# Changing a minibinder against an Actinomycetes HEPN protein

The target is a HEPN domain-containing protein from Actinomycetes, possibly just one domain of it.

Target sequence: MKSDLDASYDRYKSGLSTVDIPLQEDLHKYMCIRLSGYLEQLLFEAVCGFINSVSGGPAKNFALSYFRRAPNLTPEALRDLVARFGEPWASELANFLDVDQRGNSLGNLMAVRNKVAHGQGYRGGQLNVATYKKLVDDLHSWVVQRMLA

Starting binder sequence: RRRRRFLEEDDFDFERVFRSMGDESRSFLFRFVRYIYRKVKKQSKDSDSKDVRYLVAFVRELYLLFFFLMRQ

Modelled complex:
């Protein structure tokens, strides 16, 4: 739920200065893991919810069987997923990802979790958790307005 | 909240994401989350400030989820 994510982000912000700088840097990665997990859950649930609302019978069952697992959501995977629904969503997503470098931000955000999960240190420059939170808020709105409106 | 929609059901839940990962990836991620939780508790041990309680709550959420999932 988005409200739980927002509360978690607020707790992270409120407490961040109570620990030393090395731990703060690790907490930024921790928050990124939380943010990326939310996006993957959001997109999985939105796609399944949309299919449930607009289809029925054997066609619905077939479409839902395709989405039994949440995919890793690189910008490329997100474009491919949305393109399966055709226009206008494919063009709208492309424009959405081009604004404010959202595509690059999404790729960077999703890379944090994968690098941590594979035992690799994240060395890609400065983490910008506020930018990633904004991306999550914007993508949440984009998805809700189209798939759950 | 009984009026929650499909996406707003009250369980923000890493369980689906966690279960889709490979075993090695889950193990590394759990150890990172556990490490962070333990360090935050250690650095916060002697404080009862509101900000400290908020930070502890923040790190505990994901740690407890992963702890229970790793024992399944």
């Amino acid at each position: 739920m988005k409200s739980d994510l927002d509360a978690s982000y607020d707790r992270y912000k409120s407490g961040l200065s109570t620990v030393d700088i090395p731990l703060q840097e690790d907490l930024h990665k921790y928050m990124c893991i939380r943010l990326s997990g939310y996006l993957e859950q959001l997109l999985f649930e939105a796609v399944c919810g949309f299919i449930n609302s607009v289809s029925g019978g054997p066609a619905k069952n077939f479409a839902l069987s395709y989405f039994r697992r949440a995919p890793n959501l690189t910008p490329e995977a997100l474009r491919d997923l949305v393109a399966r629904f055709g226009e206008p969503w494919a063009s709208e997503l492309a424009n959405f990802l081009d604004v404010d470098q959202r595509g690059n931000s999404l790729g960077n955000l999703m890379a944090v979790r994968n690098k941590v999960a594979h035992g690799q240190g994240y060395r890609g420059g400065q983490l910008n958790v506020a930018t990633y939170k904004k991306l999550v808020d914007d993508l949440h709105s984009w998805v809700v307005q189209r798939m759950l409106a | 909240r009984r009026r929650r929609r499909f996406l707003e059901e009250d369980d923000f839940d890493f369980e689906r994401v966690f279960r889709s990962m490979g075993d090695e990836s889950r193990s590394f991620l759990f150890r990172f989350v556990r490490y962070i939780y333990r360090k935050v508790k250690k650095q916060s041990k002697d404080s009862d400030s509101k900000d400290v309680r908020y930070l502890v709550a923040f790190v505990r959420e994901l740690y407890l989820l992963f702890f229970f999932l790793m024992r399944q």

All structures and binding effects here are computed predictions, not measurements.

## 1. What does Ser25→Tyr + Phe28→Asn + Val40→Met do to binding?

It weakens predicted binding sharply. In the starting binder's second helix, Ser25 hydrogen-bonds to target His118, Phe28 rests against target Ala117 and Gly119, and Val40 meets target Leu23. The mutant has no reliable bound structure, and no single change can be blamed.

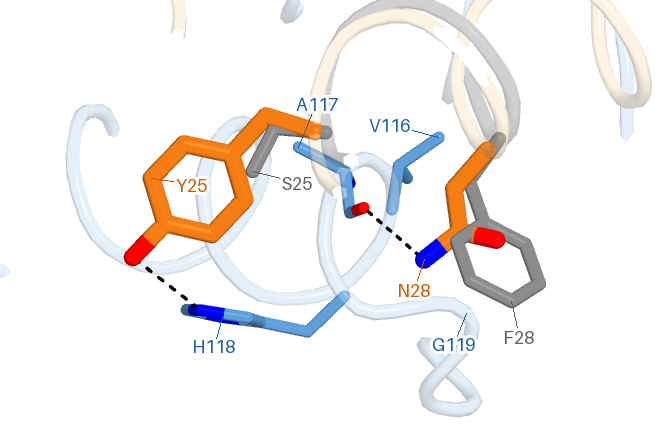
Phe28→Asn and Ser25→Tyr near target Val116, Ala117, His118 and Gly119, with old side chains gray, new ones orange and target residues blue. These views use one predicted model apiece and draw its polar contacts as dashes; the text follows the consensus of the predictions, so the two can differ.

## 2. Does Glu61→Tyr do anything to binding at all?

Yes, it greatly weakens predicted binding. Glu61, in the binder's third helix, hydrogen-bonds to target Ser8 and forms salt bridges with target Arg11 and Arg34. With tyrosine, no convincing complex emerges, probably because a bulky neutral ring cannot replace a carboxylate beside these arginines.

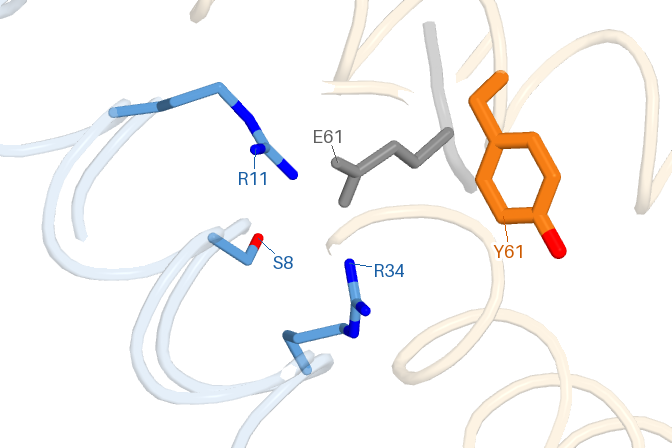
Glu61→Tyr laid onto the earlier design's pose, with target Ser8, Arg11 and Arg34.

## 3. Does Asp11→Asn + Ile36→Val + Val40→Trp improve the fit to the target?

No, predicted binding is far worse. Binder Asp11 has no lasting contact, while Ile36 lies against target Asp26 and Tyr30, and Val40 against target Leu23. Shrinking one packed side chain and enlarging another may spoil the fit, but the mutant cannot be placed reliably enough to tell.

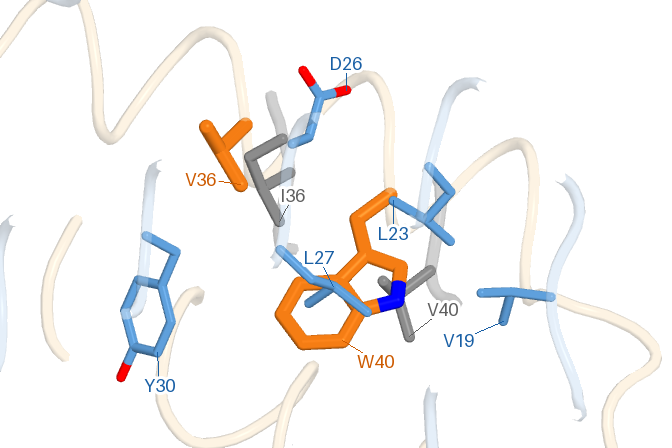
Val40→Trp and Ile36→Val with target Val19, Leu23, Asp26, Leu27 and Tyr30.

## 4. Leu29→Pro: keep or toss?

Toss; predicted binding falls steeply. Binder Leu29 makes hydrophobic contact with target Ile33 and Ala117. Proline is shorter and lacks the backbone NH a helix needs, so it probably distorts the second helix. No dependable binding position is found.

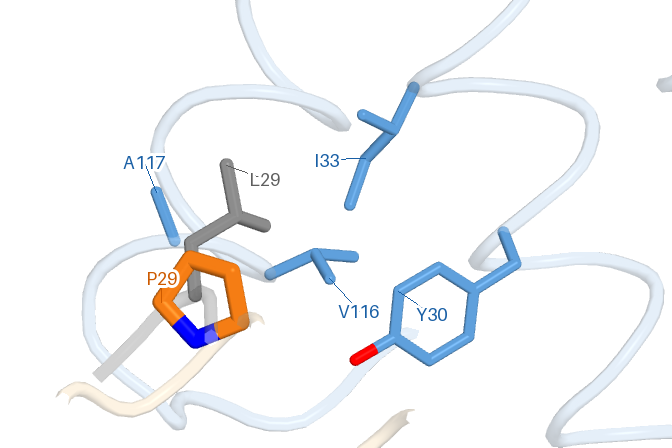
Leu29→Pro with target Tyr30, Ile33, Val116 and Ala117.

## 5. What is the effect of Phe12→Lys?

Positive, by prediction. Phe12, in the binder's first helix, lies against target Arg34, Gly37 and Tyr38. Lysine touches target Met1 instead, and binder Arg16 gains a hydrogen bond to the backbone of target Arg69. The ring is evidently dispensable, though the contacts do not clearly explain the gain. This mutant becomes the working design.

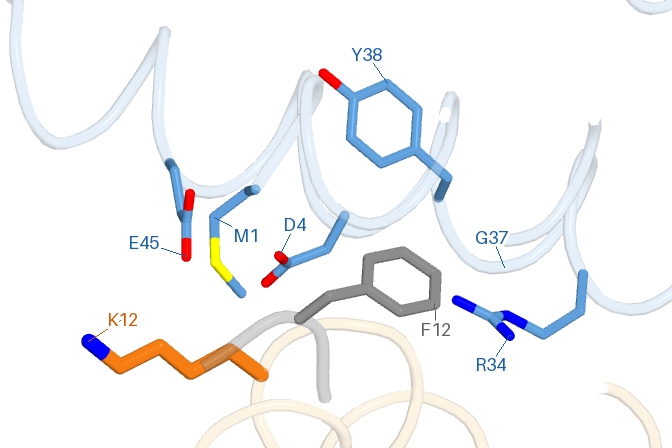
Phe12→Lys with target Met1, Asp4, Arg34, Gly37, Tyr38 and Glu45.

## 6. Does Tyr54→Ala make any difference to binding?

Yes, it strengthens predicted binding. Alanine keeps tyrosine's contact with target Arg11, although binder Arg16 loses its new hydrogen bond. A small, helix-favoring residue may let the third helix settle more comfortably. Ala54 joins the working design.

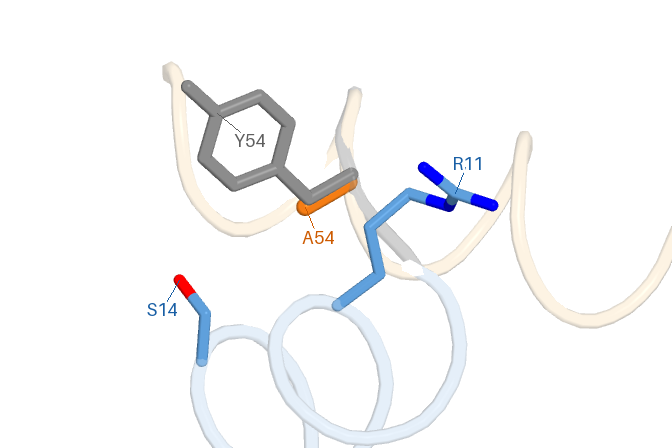
Tyr54→Ala with target Arg11 and Ser14.

## 7. Does Lys45→Arg improve complementarity?

No, predicted binding is about the same. Neither side chain at this second-helix position touches the target consistently, and the positive charge is preserved. The working design keeps Lys45.

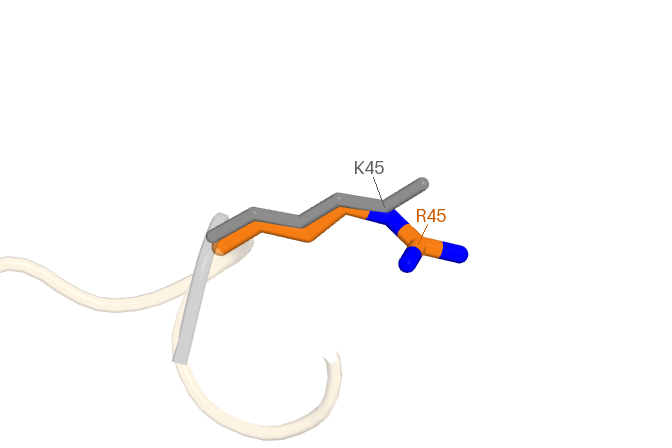
Lys45→Arg, with no target residue close enough to draw.

## 8. Val17→Asn + Leu29→Arg + Phe58→Trp: keep or toss?

Toss; predicted binding is much weaker, with no trustworthy complex. Binder Val17 touches target Glu40, and Leu29 meets target Ile33 and Val116. Phe58 nestles among target Ser8, Arg11, Tyr12, Leu27, Tyr30 and Met31. A charge on the hydrophobic patch or a larger ring in that pocket could each be responsible.

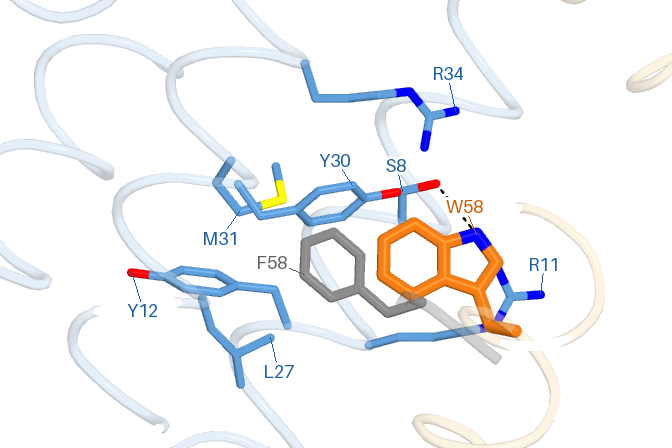
Phe58→Trp with target Ser8, Arg11, Tyr12, Leu27, Tyr30, Met31 and Arg34.

## 9. How does Ser25→Glu + Phe58→Leu + Val59→Ser affect binding?

Positively, in the model. Binder Glu25 rests on target Ala117, which serine only grazes, and Leu29 also gains contact there. Leu58 fills most of the same pocket but no longer reaches target Leu27. Ser59 gives up packing against target Tyr30 while keeping the backbone hydrogen bond to it. Binder Asp51 loses its hydrogen bond to target Ser14.

Closer packing around Ala117 may help, but the credit cannot be divided. All three changes enter the working design.

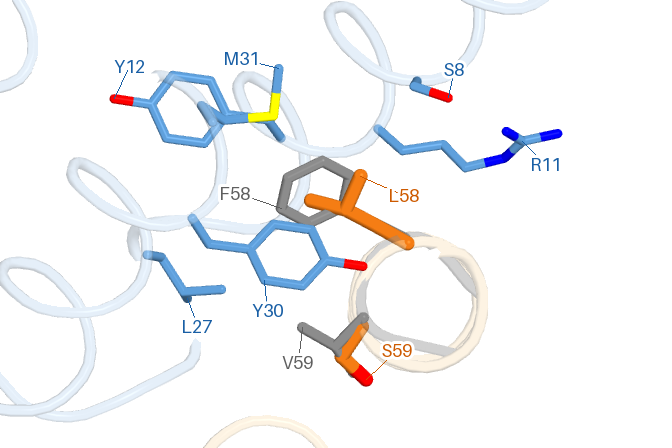
Phe58→Leu and Val59→Ser with target Ser8, Arg11, Tyr12, Leu27, Tyr30 and Met31.

## 10. Does Glu9→Asn + Phe14→Val + Glu61→Trp do anything to binding?

Yes, it severely weakens predicted binding. Asn9, in a binder loop, only brushes target Met1 and Asp4, and position 14 trades target Gly37 for Arg34. Trp61 leans on that arginine but loses glutamate's salt bridges and its hydrogen bond to target Ser8. The first helix gains some contacts, while the second loses some at target Val116 and Ala117. Given the result with tyrosine, losing Glu61 is the likeliest cause.

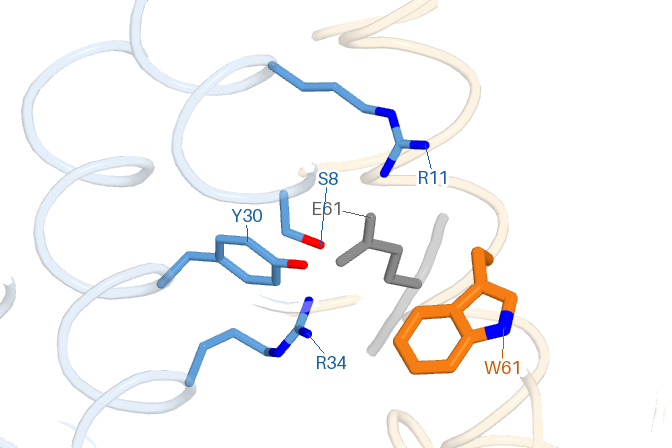
Glu61→Trp with target Ser8, Arg11, Tyr30 and Arg34.

## 11. Does Glu15→Ile improve the interface?

No, predicted binding hardly moves. Binder Glu15 makes no regular contact and isoleucine only skims target Gln41, presumably burying too little surface to matter. Glu15 stays.

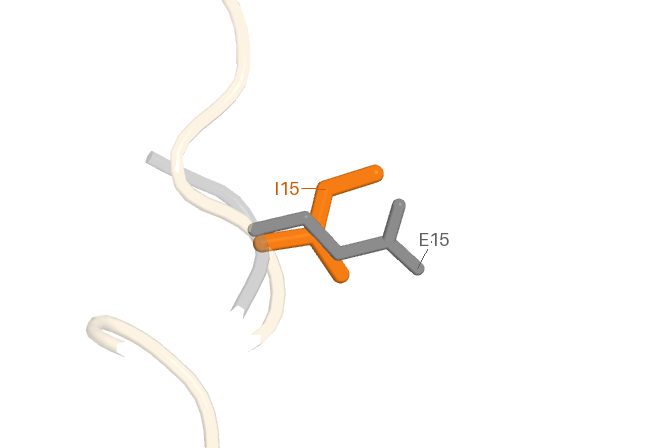
Glu15→Ile, with no target residue near enough to show.

## 12. Val40→Trp + Arg60→Trp + Glu61→Gln: keep or toss?

Toss; predicted binding drops heavily and the mutant has no credible bound position. Tryptophans replace binder Val40, against target Leu23, and Arg60, which grazes target Tyr30. Glutamine keeps Glu61's shape but cannot form salt bridges. That fits a need for the charge, although the added bulk could also be at fault.

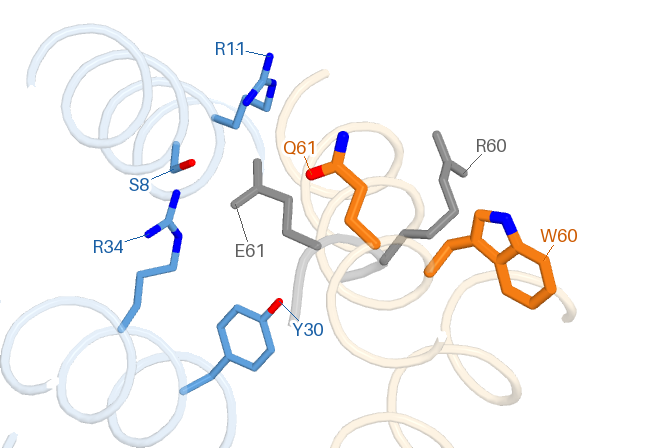
Glu61→Gln and Arg60→Trp laid onto the earlier design's pose, with target Ser8, Arg11, Tyr30 and Arg34.

## 13. What is the effect of Glu25→Lys + Leu29→Met + Phe32→Tyr?

Strongly negative, by prediction. Binder Glu25 contacts target Ala117, Leu29 meets target Arg113, Val116 and Ala117, and Phe32 sits among target Asp26, Lys29, Ile33 and Val116. Reversing a charge near Arg113 or burying a hydroxyl might hurt, but without a reliable complex the cause stays open.

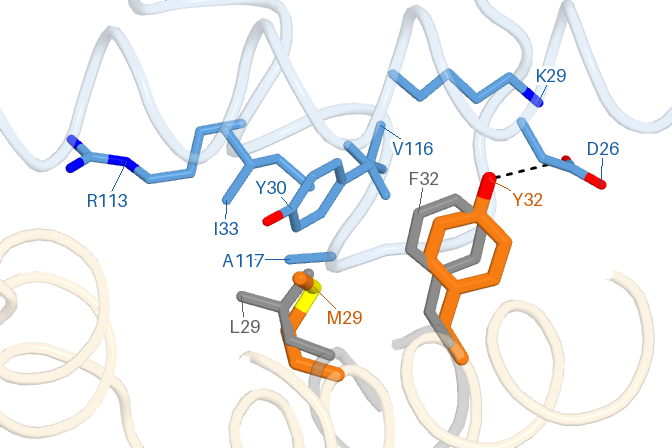
Phe32→Tyr and Leu29→Met with target Asp26, Lys29, Tyr30, Ile33, Arg113, Val116 and Ala117.

## 14. Does Glu25→Asp + Tyr35→Phe + Leu55→Met alter binding at all?

Not really; the prediction is about neutral. Binder Asp25 adds a hydrogen bond to target His118, and Phe35 grazes target Asp26 just as tyrosine does. Met55 keeps target Gly15 and Leu27 but loses Val19. Binder Ile36 gains target Leu27, while Gln43 loses target Leu23. These small shifts may cancel, and the working design stays as it is.

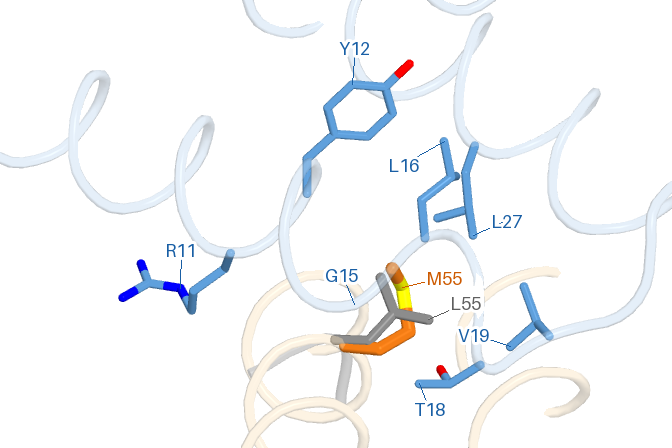
Leu55→Met with target Arg11, Tyr12, Gly15, Leu16, Thr18, Val19 and Leu27.

## 15. Does Phe32→Met + Leu58→Gln + Leu62→Glu make a better match to the target?

No, predicted binding worsens greatly, leaving no believable complex. Binder Phe32 loses the ring that lies against target Ile33 and Val116. Polar residues replace Leu58, in the pocket by target Tyr12 and Met31, and Leu62, against target Tyr30 and Arg34. Together, the changes probably strip away too much hydrophobic packing.

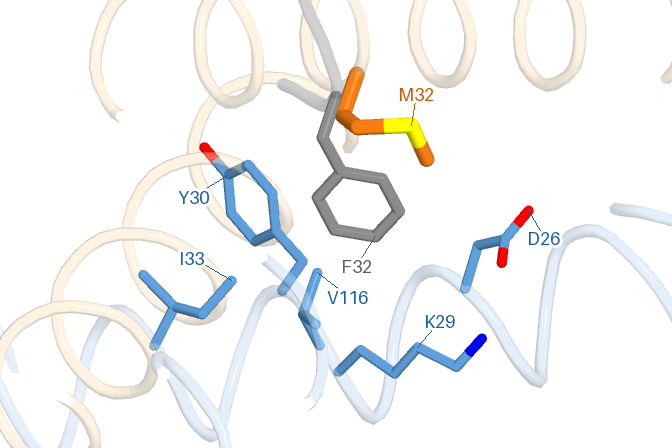
Phe32→Met laid onto the earlier design's pose, with target Asp26, Lys29, Tyr30, Ile33 and Val116.

## 16. Gln43→Ala: keep or toss?

Toss; predicted binding worsens. Gln43, in the binder's second helix, hydrogen-bonds to both the side chain and backbone of target Asp20 and rests against target Val19 and Leu23. Alanine only brushes Val19, so the lost reach and hydrogen bonding probably explain the decline.

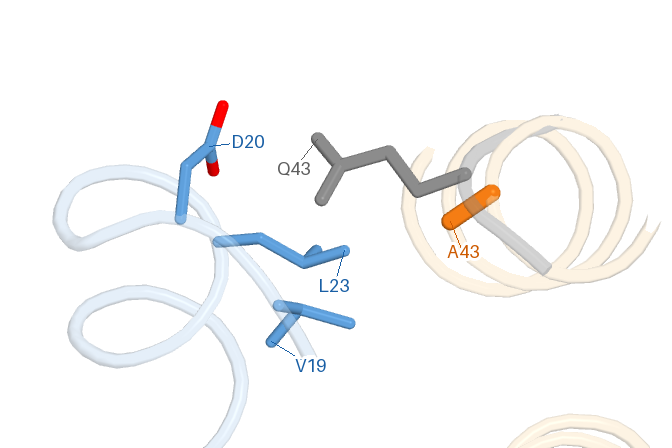
Gln43→Ala with target Val19, Asp20 and Leu23.

## 17. What does Phe14→Leu + Ser20→Arg + Phe28→Asn do to binding?

It improves predicted binding. Binder Leu14 keeps target Gly37 and adds Arg34, while Arg20 lightly touches target Phe44, Arg68 and Ala70. Asn28 gives up target Val116 but hydrogen-bonds to the backbone of Ala117. Elsewhere, binder Phe6 and Asp10 gain contacts with target Glu45 and Gln41, respectively.

The gain comes despite binder Asp11 nearing the like-charged target Asp4, and Glu61 losing its salt bridge to target Arg34. Phe28→Asn also appeared in the first mutant, so its worth may depend on its companions. All three changes are carried forward.

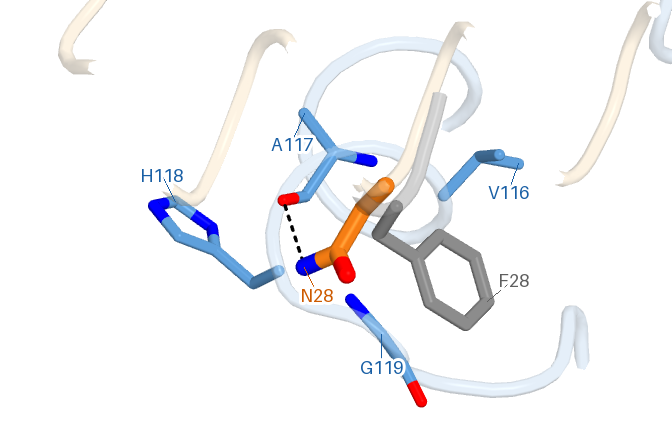
Phe28→Asn with target Val116, Ala117, His118 and Gly119.

## What does this target want from a binder?

The last mutant is the best overall, with a confidently modelled interface and far better predicted binding than the start.

Final binder sequence: RRRRRFLEEDDKDLERVFRRMGDEERSNLFRFVRYIYRKVKKQSKDSDSKDVRALVALSRELYLLFFFLMRQ

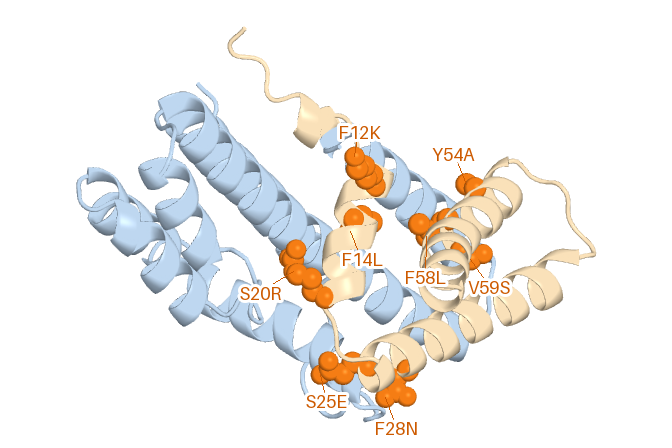
The final complex, with the target pale blue, the binder pale orange and side chains that differ from the start as orange spheres.

The predictions favor a hydrophobic core on the binder's second and third helices. Leu29 and Phe32 cover target Ile33 and Val116, Val33, Ile36 and Leu62 surround target Tyr30, and Val40 meets target Leu23. Leu55 lies against target Val19 and Leu27, and Leu58 occupies the pocket by target Tyr12 and Met31. Support for most of these comes from contacts and grouped changes.

Single changes give firmer support for two polar anchors: an acidic Glu61 facing target Ser8 and Arg11, and a long, hydrogen-bonding Gln43 at target Asp20. They also favor lysine at binder position 12 and alanine at 54 over the original rings. Glu25 and Asn28 offer plausible polar partners for target His118 and the Ala117 backbone, while binder positions 15 and 45 appear to matter little.

The predictions argue against proline at binder position 29, removing the charge at 61 and shortening Gln43. Less certainly, they disfavor large side chains at 40, tryptophan at 58, and polar or charged replacements for the core leucines.